# Minibinder variants against a DUF2190 family protein

The target was a DUF2190 family protein.

Target sequence: MANTIFIAPAGKKIDVTELPAADTILPGTVGVLNNGNVALAGASAAGIKYIVGENVLGEIDQPYSAGETVQCHRPQSGEYYMVRLAASQTIARNAPLATAANGLVTAAGSNPVVAFADEAVTTGAGQTALIRVYIK

Starting binder sequence: QEYQSIDKQTEEELKKMTSDELADTIFLAFLIGREDYGIVAFNLLSEKDKERVRKDLKEALNDERNRKVAIRALKELFGEDYENQ

The predicted pose of the binder on its target:
Amino acid sequence: MANTIFIAPAGKKIDVTELPAADTILPGTVGVLNNGNVALAGASAAGIKYIVGENVLGEIDQPYSAGETVQCHRPQSGEYYMVRLAASQTIARNAPLATAANGLVTAAGSNPVVAFADEAVTTGAGQTALIRVYIK
Amino acid sequence: QEYQSIDKQTEEELKKMTSDELADTIFLAFLIGREDYGIVAFNLLSEKDKERVRKDLKEALNDERNRKVAIRALKELFGEDYENQ
Repeated sequence: MANTIFIAPAGKKIDVTELPAADTILPGTVGVLNNGNVALAGASAAGIKYIVGENVLGEIDQPYSAGETVQCHRPQSGEYYMVRLAASQTIARNAPLATAANGLVTAAGSNPVVAFADEAVTTGAGQTALIRVYIK
Repeated sequence: QEYQSIDKQTEEELKKMTSDELADTIFLAFLIGREDYGIVAFNLLSEKDKERVRKDLKEALNDERNRKVAIRALKELFGEDYENQ
């Protein structure tokens, strides 16, 4: 079970930038730039998106508080990440994903694609889940 | 667009959310230890949607990654204790 946000390729030099959090931000969510801060992406976000990395304390379920320095991945083709899938989803492997509210991901439909599922995951009405994704 | 907040929306803002958005909010709130906020979001659900959440949290007891959050949520929202299973 992965306990990090960046998964693969192992040992790759990754492109990380540091930005202050606009509000409470959970690792494994999708971020956007907002007035010099990283904020959670809203649904169907277009444009430049970050994947929020684990808190400096090393826990993937530990949120950043407003004003804290956030490890923001600029995802690149061929990379694999853990991201958080919204409730009430049925996702097949290779499905395109777009942003949902609170920086979660959801099935893309016709919306801008942020990543592709690297595993099949089902979420019910009462849970979100980490899902491994890849960047194409 | 207003930036998103996973634990600082007012009750009026939460009332504007769909059932699926509230479900996300509830789970994330329990995940990060903001149970007070999760309870407010939960209480906005219809009784039908509360029961859907309960059933799904019970299924989540079988998910190694989500089990701890599911235990806490079932206890705090429904008074059901699965900690010793």

Every structure and effect described here came from computational prediction, not from measurement.

## Q4S

Binder Gln4, in the N-terminal loop, lay against target Leu40 and Gly42 and hydrogen-bonded to the backbone of Asn102. With serine in its place, predicted binding strongly favored the parent sequence. The variant could not be placed reliably on the target, perhaps because serine was too short to cover the same surface.

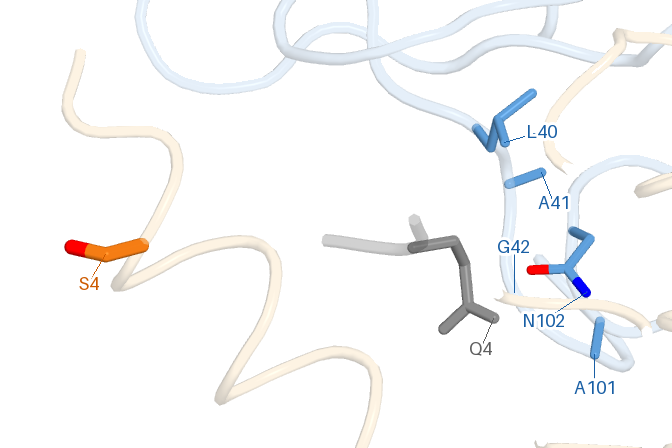
Q4S laid onto the parent's pose, with the old side chain in gray, the new one in orange, and target residues including Leu40, Gly42 and Asn102 in blue. Here and below, any dashes link polar atoms that lie close in one sampled model; the text goes by what most predictions agree on, which may be fewer bonds.

## D20E

Binder Asp20, in helix 2, hydrogen-bonded to target Ser88. Its replacement by glutamate badly hurt predicted binding, and no dependable pose emerged. Since the charge was unchanged, the extra methylene may have carried the carboxylate past its partner.

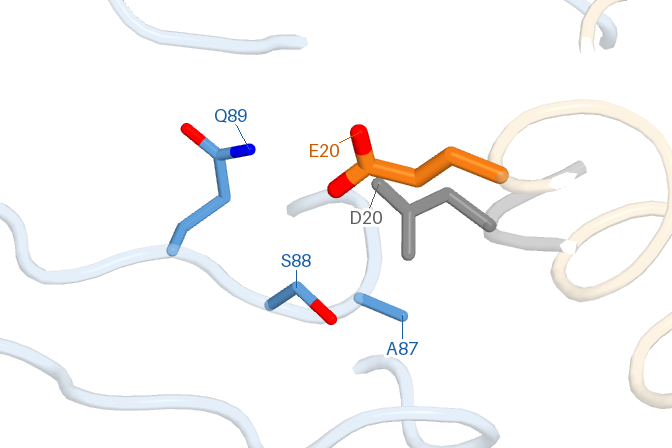
D20E beside target Ala87, Ser88 and Gln89.

## Q4N

Asparagine shortened binder Gln4, which touched target Leu40, Gly42 and Asn102, while keeping its amide. This variant was predicted to be a much weaker binder than the parent sequence, and its placement was uncertain. An amide alone apparently did not suffice without glutamine's reach.

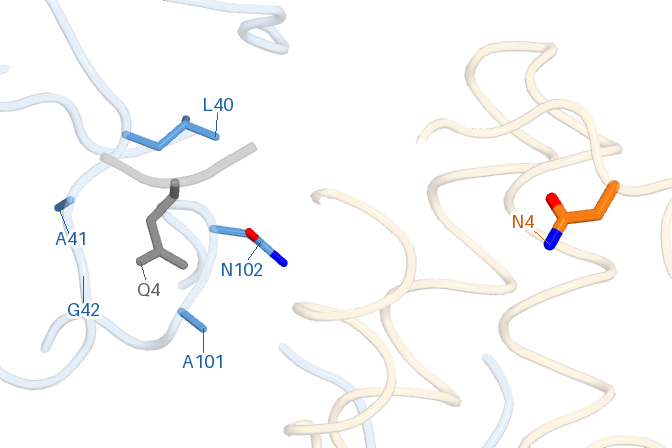
Q4N laid onto the parent's pose, near target Leu40, Gly42 and Asn102.

## I6M

Binder Ile6, a loop residue resting on target Thr24, Leu26 and Asn102, became methionine. The predicted effect was highly favorable, and the variant became the parent sequence.

Met6 kept target Thr24 and Leu26 and reached Leu40 instead of Asn102. Binder Tyr3 also gained contact with target Ala39, and binder Gln4 with target Ala101. The longer, unbranched side chain probably bridged the two leucines and helped the neighboring loop residues settle.

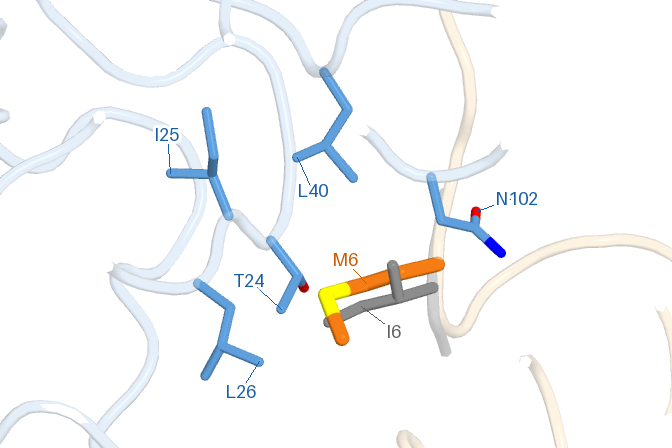
I6M among target Thr24, Leu26, Leu40 and Asn102.

## R65F

Binder Arg65, in the loop before helix 5, lay against target Met1 and Leu130 and hydrogen-bonded to the backbone of Ala2. When phenylalanine was introduced, predicted binding weakened sharply, leaving no trustworthy pose. A ring offers nonpolar surface but cannot make that hydrogen bond, which may explain the loss.

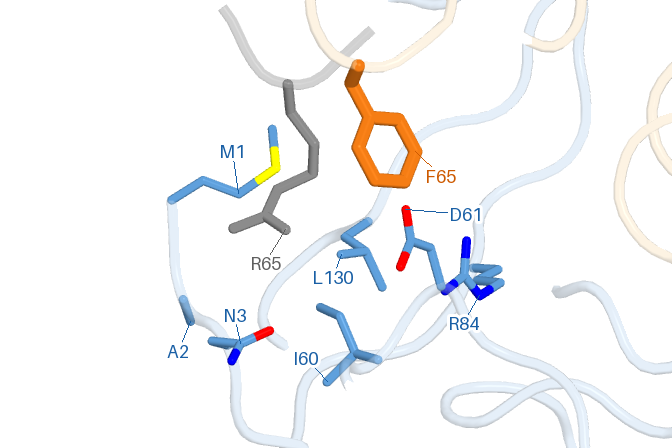
R65F near target Met1, Ala2 and Leu130.

## D56S

Binder Asp56, in helix 4, sat against target Gly124, Ala125 and Gly126 and hydrogen-bonded to the Gly126 backbone. Replacement by serine gave the variant a clear advantage in predicted binding, making I6M/D56S the parent sequence.

Ser56 kept those contacts and added hydrogen bonds to the target's Ala125 backbone and to Gln127, the latter through both its side chain and its backbone. Binder Val53 also met target Gly126. A small, neutral hydroxyl probably fitted this glycine-rich loop more closely than a carboxylate, which is costly to remove from water.

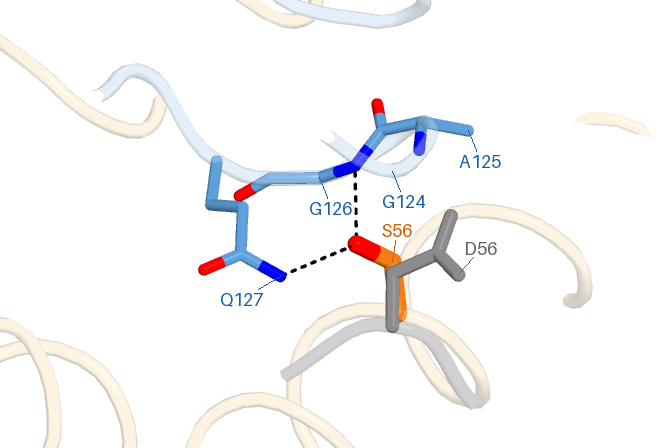
D56S beside target Gly124, Ala125, Gly126 and Gln127.

## Q4S in the I6M/D56S background

Serine again replaced binder Gln4, which now lay against target Leu40, Gly42, Ala101 and Asn102. The replacement greatly hurt computed binding.

Ser4 traded that packing for hydrogen bonds to the target backbone at Leu40, Ala41 and Asn102. Other loop residues gained contacts, but binder Lys8 lost its salt bridge to target Asp23 and its hydrogen bond to Thr24. The short side chain seemingly drew the loop into a less favorable arrangement.

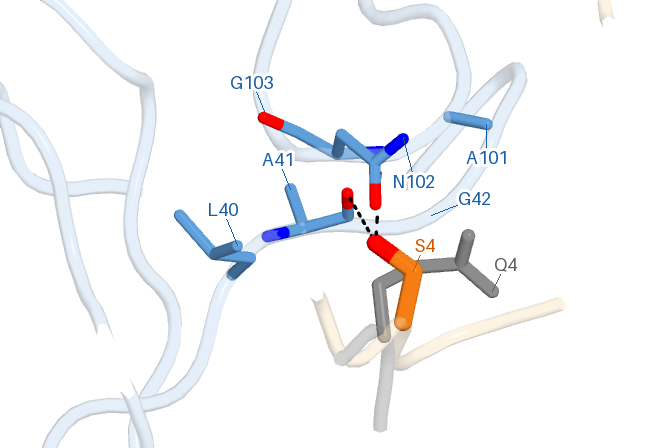
Q4S with target Leu40, Ala41, Gly42 and Asn102.

## R65M

Methionine replaced binder Arg65, the partner of target Met1, Leu130 and the Ala2 backbone. Against the parent sequence, the variant was expected to bind far more weakly, and its pose was unresolved. With both a ring and a flexible nonpolar chain disfavored, arginine's charged, hydrogen-bonding tip appeared to matter.

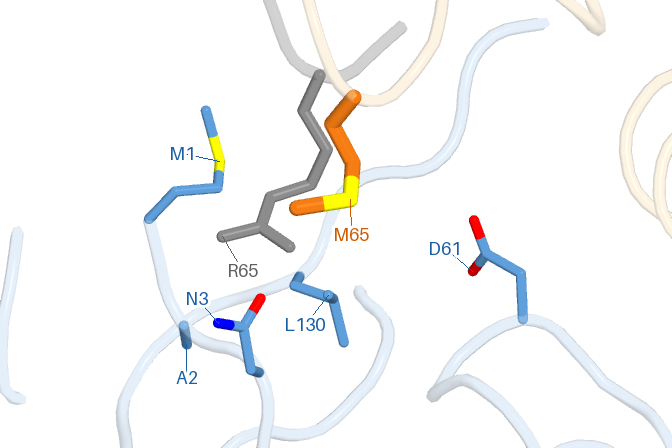
R65M near target Met1, Ala2 and Leu130.

## Q4F

Binder Gln4, seated on target Leu40, Gly42, Ala101 and Asn102, became phenylalanine. The modelled effect was very unfavorable.

Phe4 retained only target Leu40 and Asn102. Binder Leu28 and Ala60 gained contacts, but Met6 came away from target Thr24, Leu26 and Leu40. The rigid ring may have shifted the loop enough to unseat the methionine.

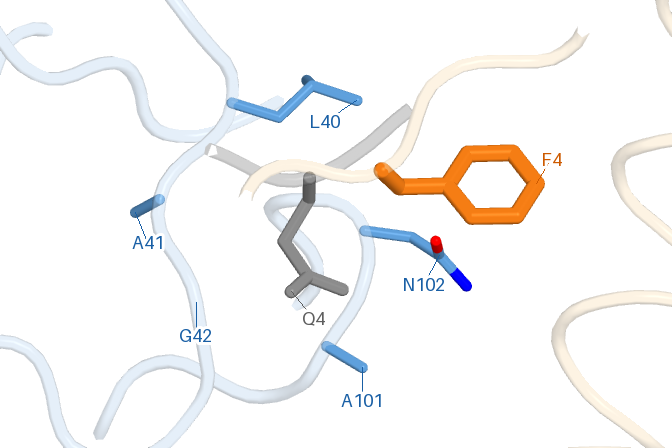
Q4F beside target Leu40, Gly42, Ala101 and Asn102.

## K8L

Binder Lys8, in the N-terminal loop, lay against target Asp23 in a salt bridge and hydrogen-bonded to Thr24. Introducing leucine severely weakened predicted binding.

Leu8 made no lasting contact, and binder Met6 and Asp7 lost packing against target Thr24, with Met6 also leaving Leu26. Lysine's polar interactions, which leucine cannot make, probably pinned this end of the loop.

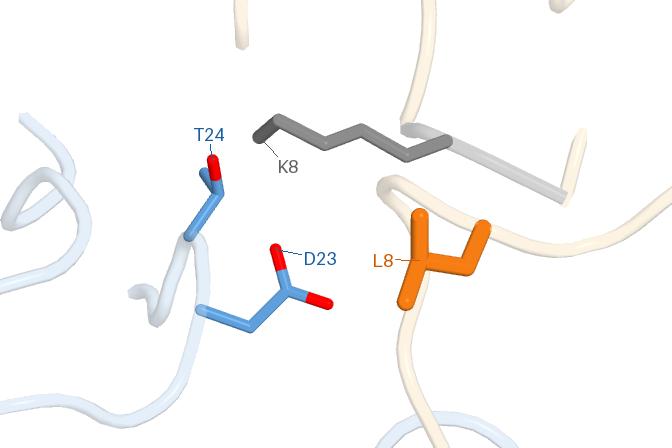
K8L with target Asp23 and Thr24.

## R52N

Binder Arg52, in helix 4, only grazed target Ala125. With asparagine there, the predicted advantage went to the parent sequence by a wide margin. No reliable pose was found, and the faint original contact did not explain so large a loss.

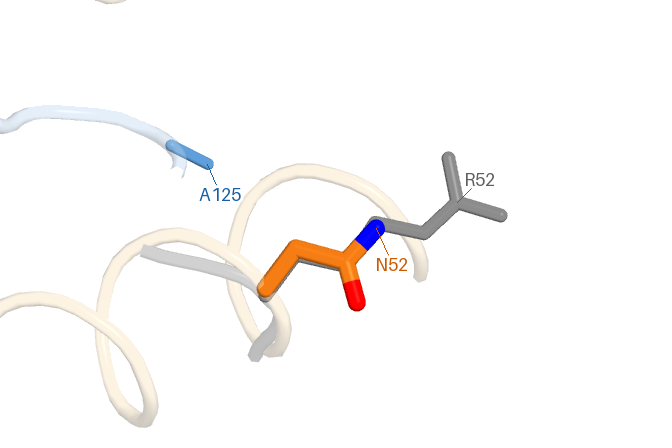
R52N near target Ala125.

## Q1E

Binder Gln1 made marginal contact with target Asn34. Replacing it with glutamate hurt predicted binding badly.

Glu1 had no persistent partner. Binder Glu2, Gln4 and Ser5 gained interactions, while Gln4 left target Gly42 and binder Met6 left target Thr24 and Leu26. The added charge may have rearranged the loop, although the contacts did not show how.

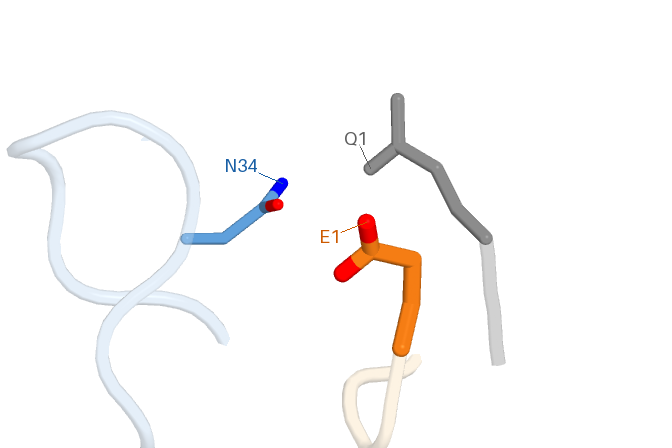
Q1E near target Asn34, with the parent binder laid onto the variant's pose.

## F27Y

Binder Phe27, in helix 2, rested on target Gly126, Gln127 and Thr128. The tyrosine variant was predicted to be a weaker binder than the parent sequence.

Tyr27 kept target Gln127 and Thr128 but lost Gly126. Binder Leu28 exchanged target Thr128 for Asn102, and binder Ser56 lost its backbone hydrogen bond to target Gln127. The added hydroxyl possibly crowded the fit around this target loop.

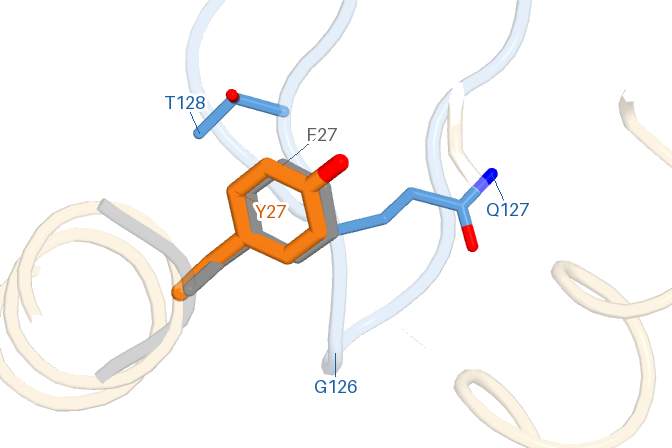
F27Y beside target Gly126, Gln127 and Thr128.

## S56R

Arginine replaced binder Ser56, which nestled against the target loop from Gly124 to Gln127 and hydrogen-bonded to it. The predicted effect was strongly unfavorable, and the complex had no convincing pose. Arginine was probably too bulky for a position so close to the target backbone.

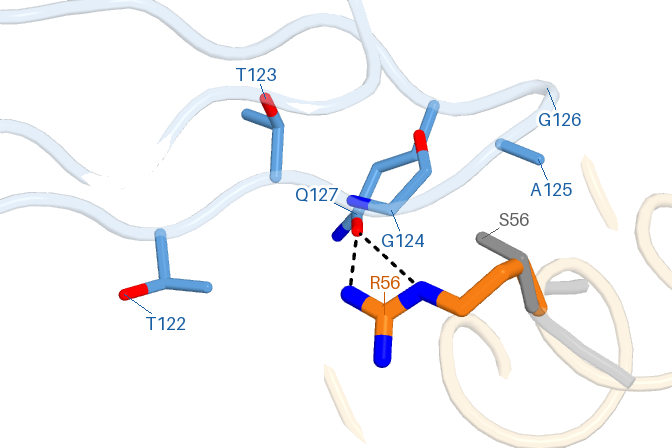
S56R alongside target residues Thr122 to Gln127.

## K8R

Binder Lys8 formed a salt bridge with target Asp23 and a hydrogen bond with Thr24. When arginine took its place, modelled binding dropped steeply.

Arg8 held no stable contact. Despite gains earlier in the loop, binder Met6 lost target Thr24 and binder Ser56 lost target Gly126. Together with K8L, this suggested that the site needed lysine's shape as well as its charge.

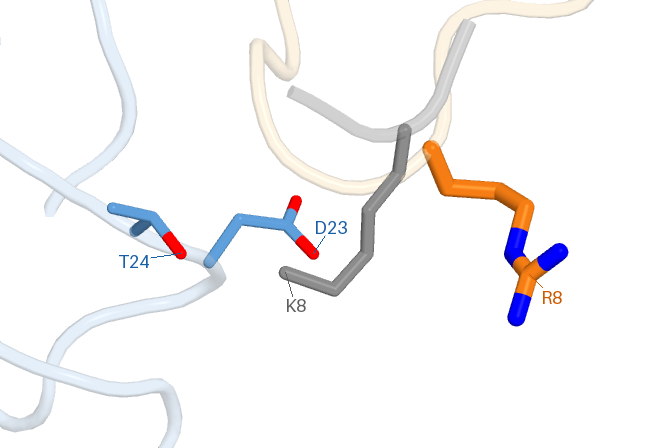
K8R with target Asp23 and Thr24.

## Q4W

Tryptophan replaced binder Gln4 at its site on target Leu40, Gly42, Ala101 and Asn102. The parent sequence held a large predicted advantage.

Trp4 moved to target Asp23 and Thr24, while binder Tyr3, Ser5 and Met6 lost contacts with target Ala39, Asp23 and Thr24, respectively. The indole probably did not fit the glutamine site and pushed the loop out of register.

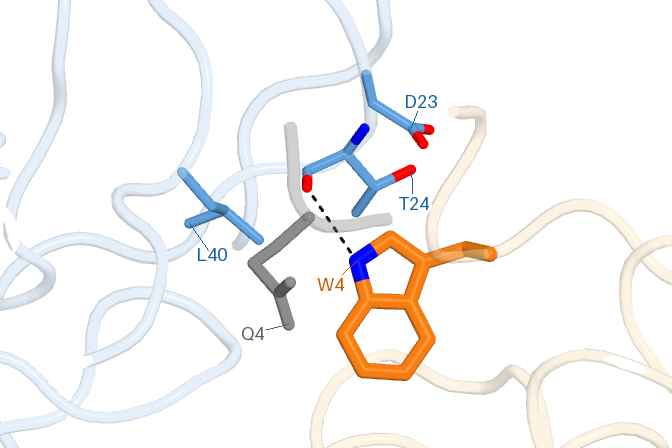
Q4W near target Asp23, Thr24 and Leu40, with the parent binder laid onto the variant's pose.

## L31F

Binder Leu31, in helix 2, touched target Leu26 and Asp61. Its replacement by phenylalanine greatly reduced predicted binding.

Phe31 kept both partners, but the binder's N-terminal loop formed new hydrogen bonds and Met6 lost its packing on target Thr24, Leu26 and Leu40. Since binder positions 6 and 31 shared target Leu26, the larger ring may have displaced the methionine.

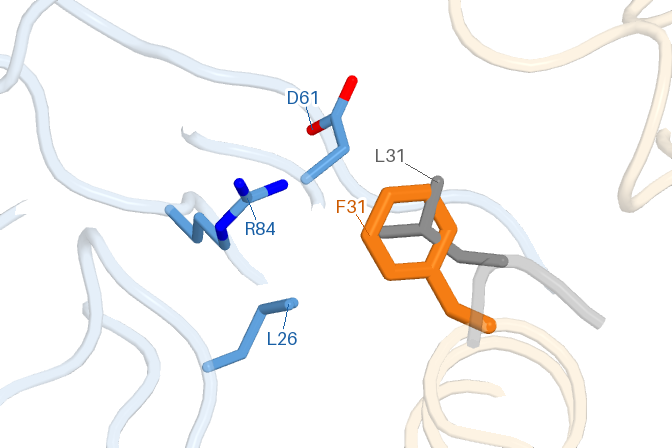
L31F among target Leu26, Asp61 and Arg84.

## S5K

Binder Ser5, a loop residue hydrogen-bonded to target Asp23, became lysine. The variant was predicted to bind far more weakly than the parent sequence and could not be positioned with confidence. Although lysine complements aspartate in charge, it may have been too long to reproduce serine's close hydrogen bond.

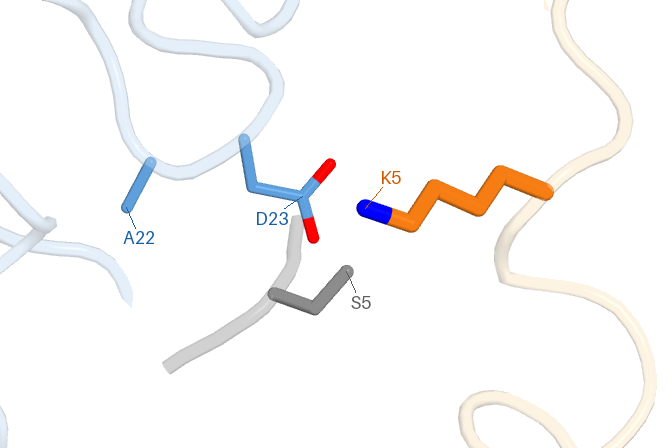
S5K laid onto the parent's pose, near target Ala22 and Asp23.

## I6M/D56S and the target's preferences

The best design overall was I6M/D56S, which had a confidently modelled interface and was predicted to bind far better than the starting sequence.

Final binder sequence: QEYQSMDKQTEEELKKMTSDELADTIFLAFLIGREDYGIVAFNLLSEKDKERVRKSLKEALNDERNRKVAIRALKELFGEDYENQ

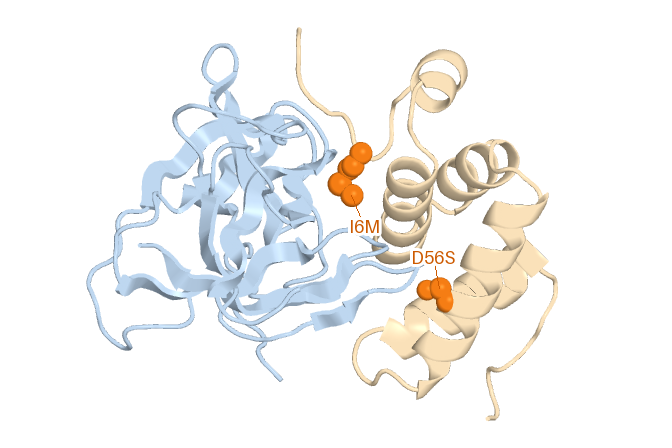
The whole final complex, with the target in pale blue, the binder in pale orange and the I6M/D56S side chains as orange spheres.

The predictions favored an N-terminal binder loop fitted closely across target Asp23, Thr24, Leu26, Leu40 and Asn102. That loop did best with glutamine's long amide at position 4, a small hydroxyl at 5, a flexible nonpolar methionine at 6 and lysine at 8.

Against the target stretch from Gly124 to Thr128, they favored a small, neutral hydrogen-bonding side chain at binder position 56 and an unsubstituted aromatic ring at 27. Elsewhere on the binder, they preferred the short acid Asp20 facing target Ser88, aliphatic Leu31 on target Leu26, and charged Arg65 at the target's N-terminus. Binder Asp24, Leu28, Ile32 and Asn66 were among the interface residues never varied.

The changes to avoid, by these predictions, were shortening Gln4 or making it aromatic, adding bulk at binder positions 5, 20, 27, 31 or 56, and making 8 or 65 nonpolar. Neither conserving charge, as in D20E and K8R, nor editing the interface fringe, as in Q1E and R52N, protected predicted binding. Several disfavored variants gained contacts while unseating binder Met6, so the predictions favored preserving its packing over adding hydrogen bonds nearby.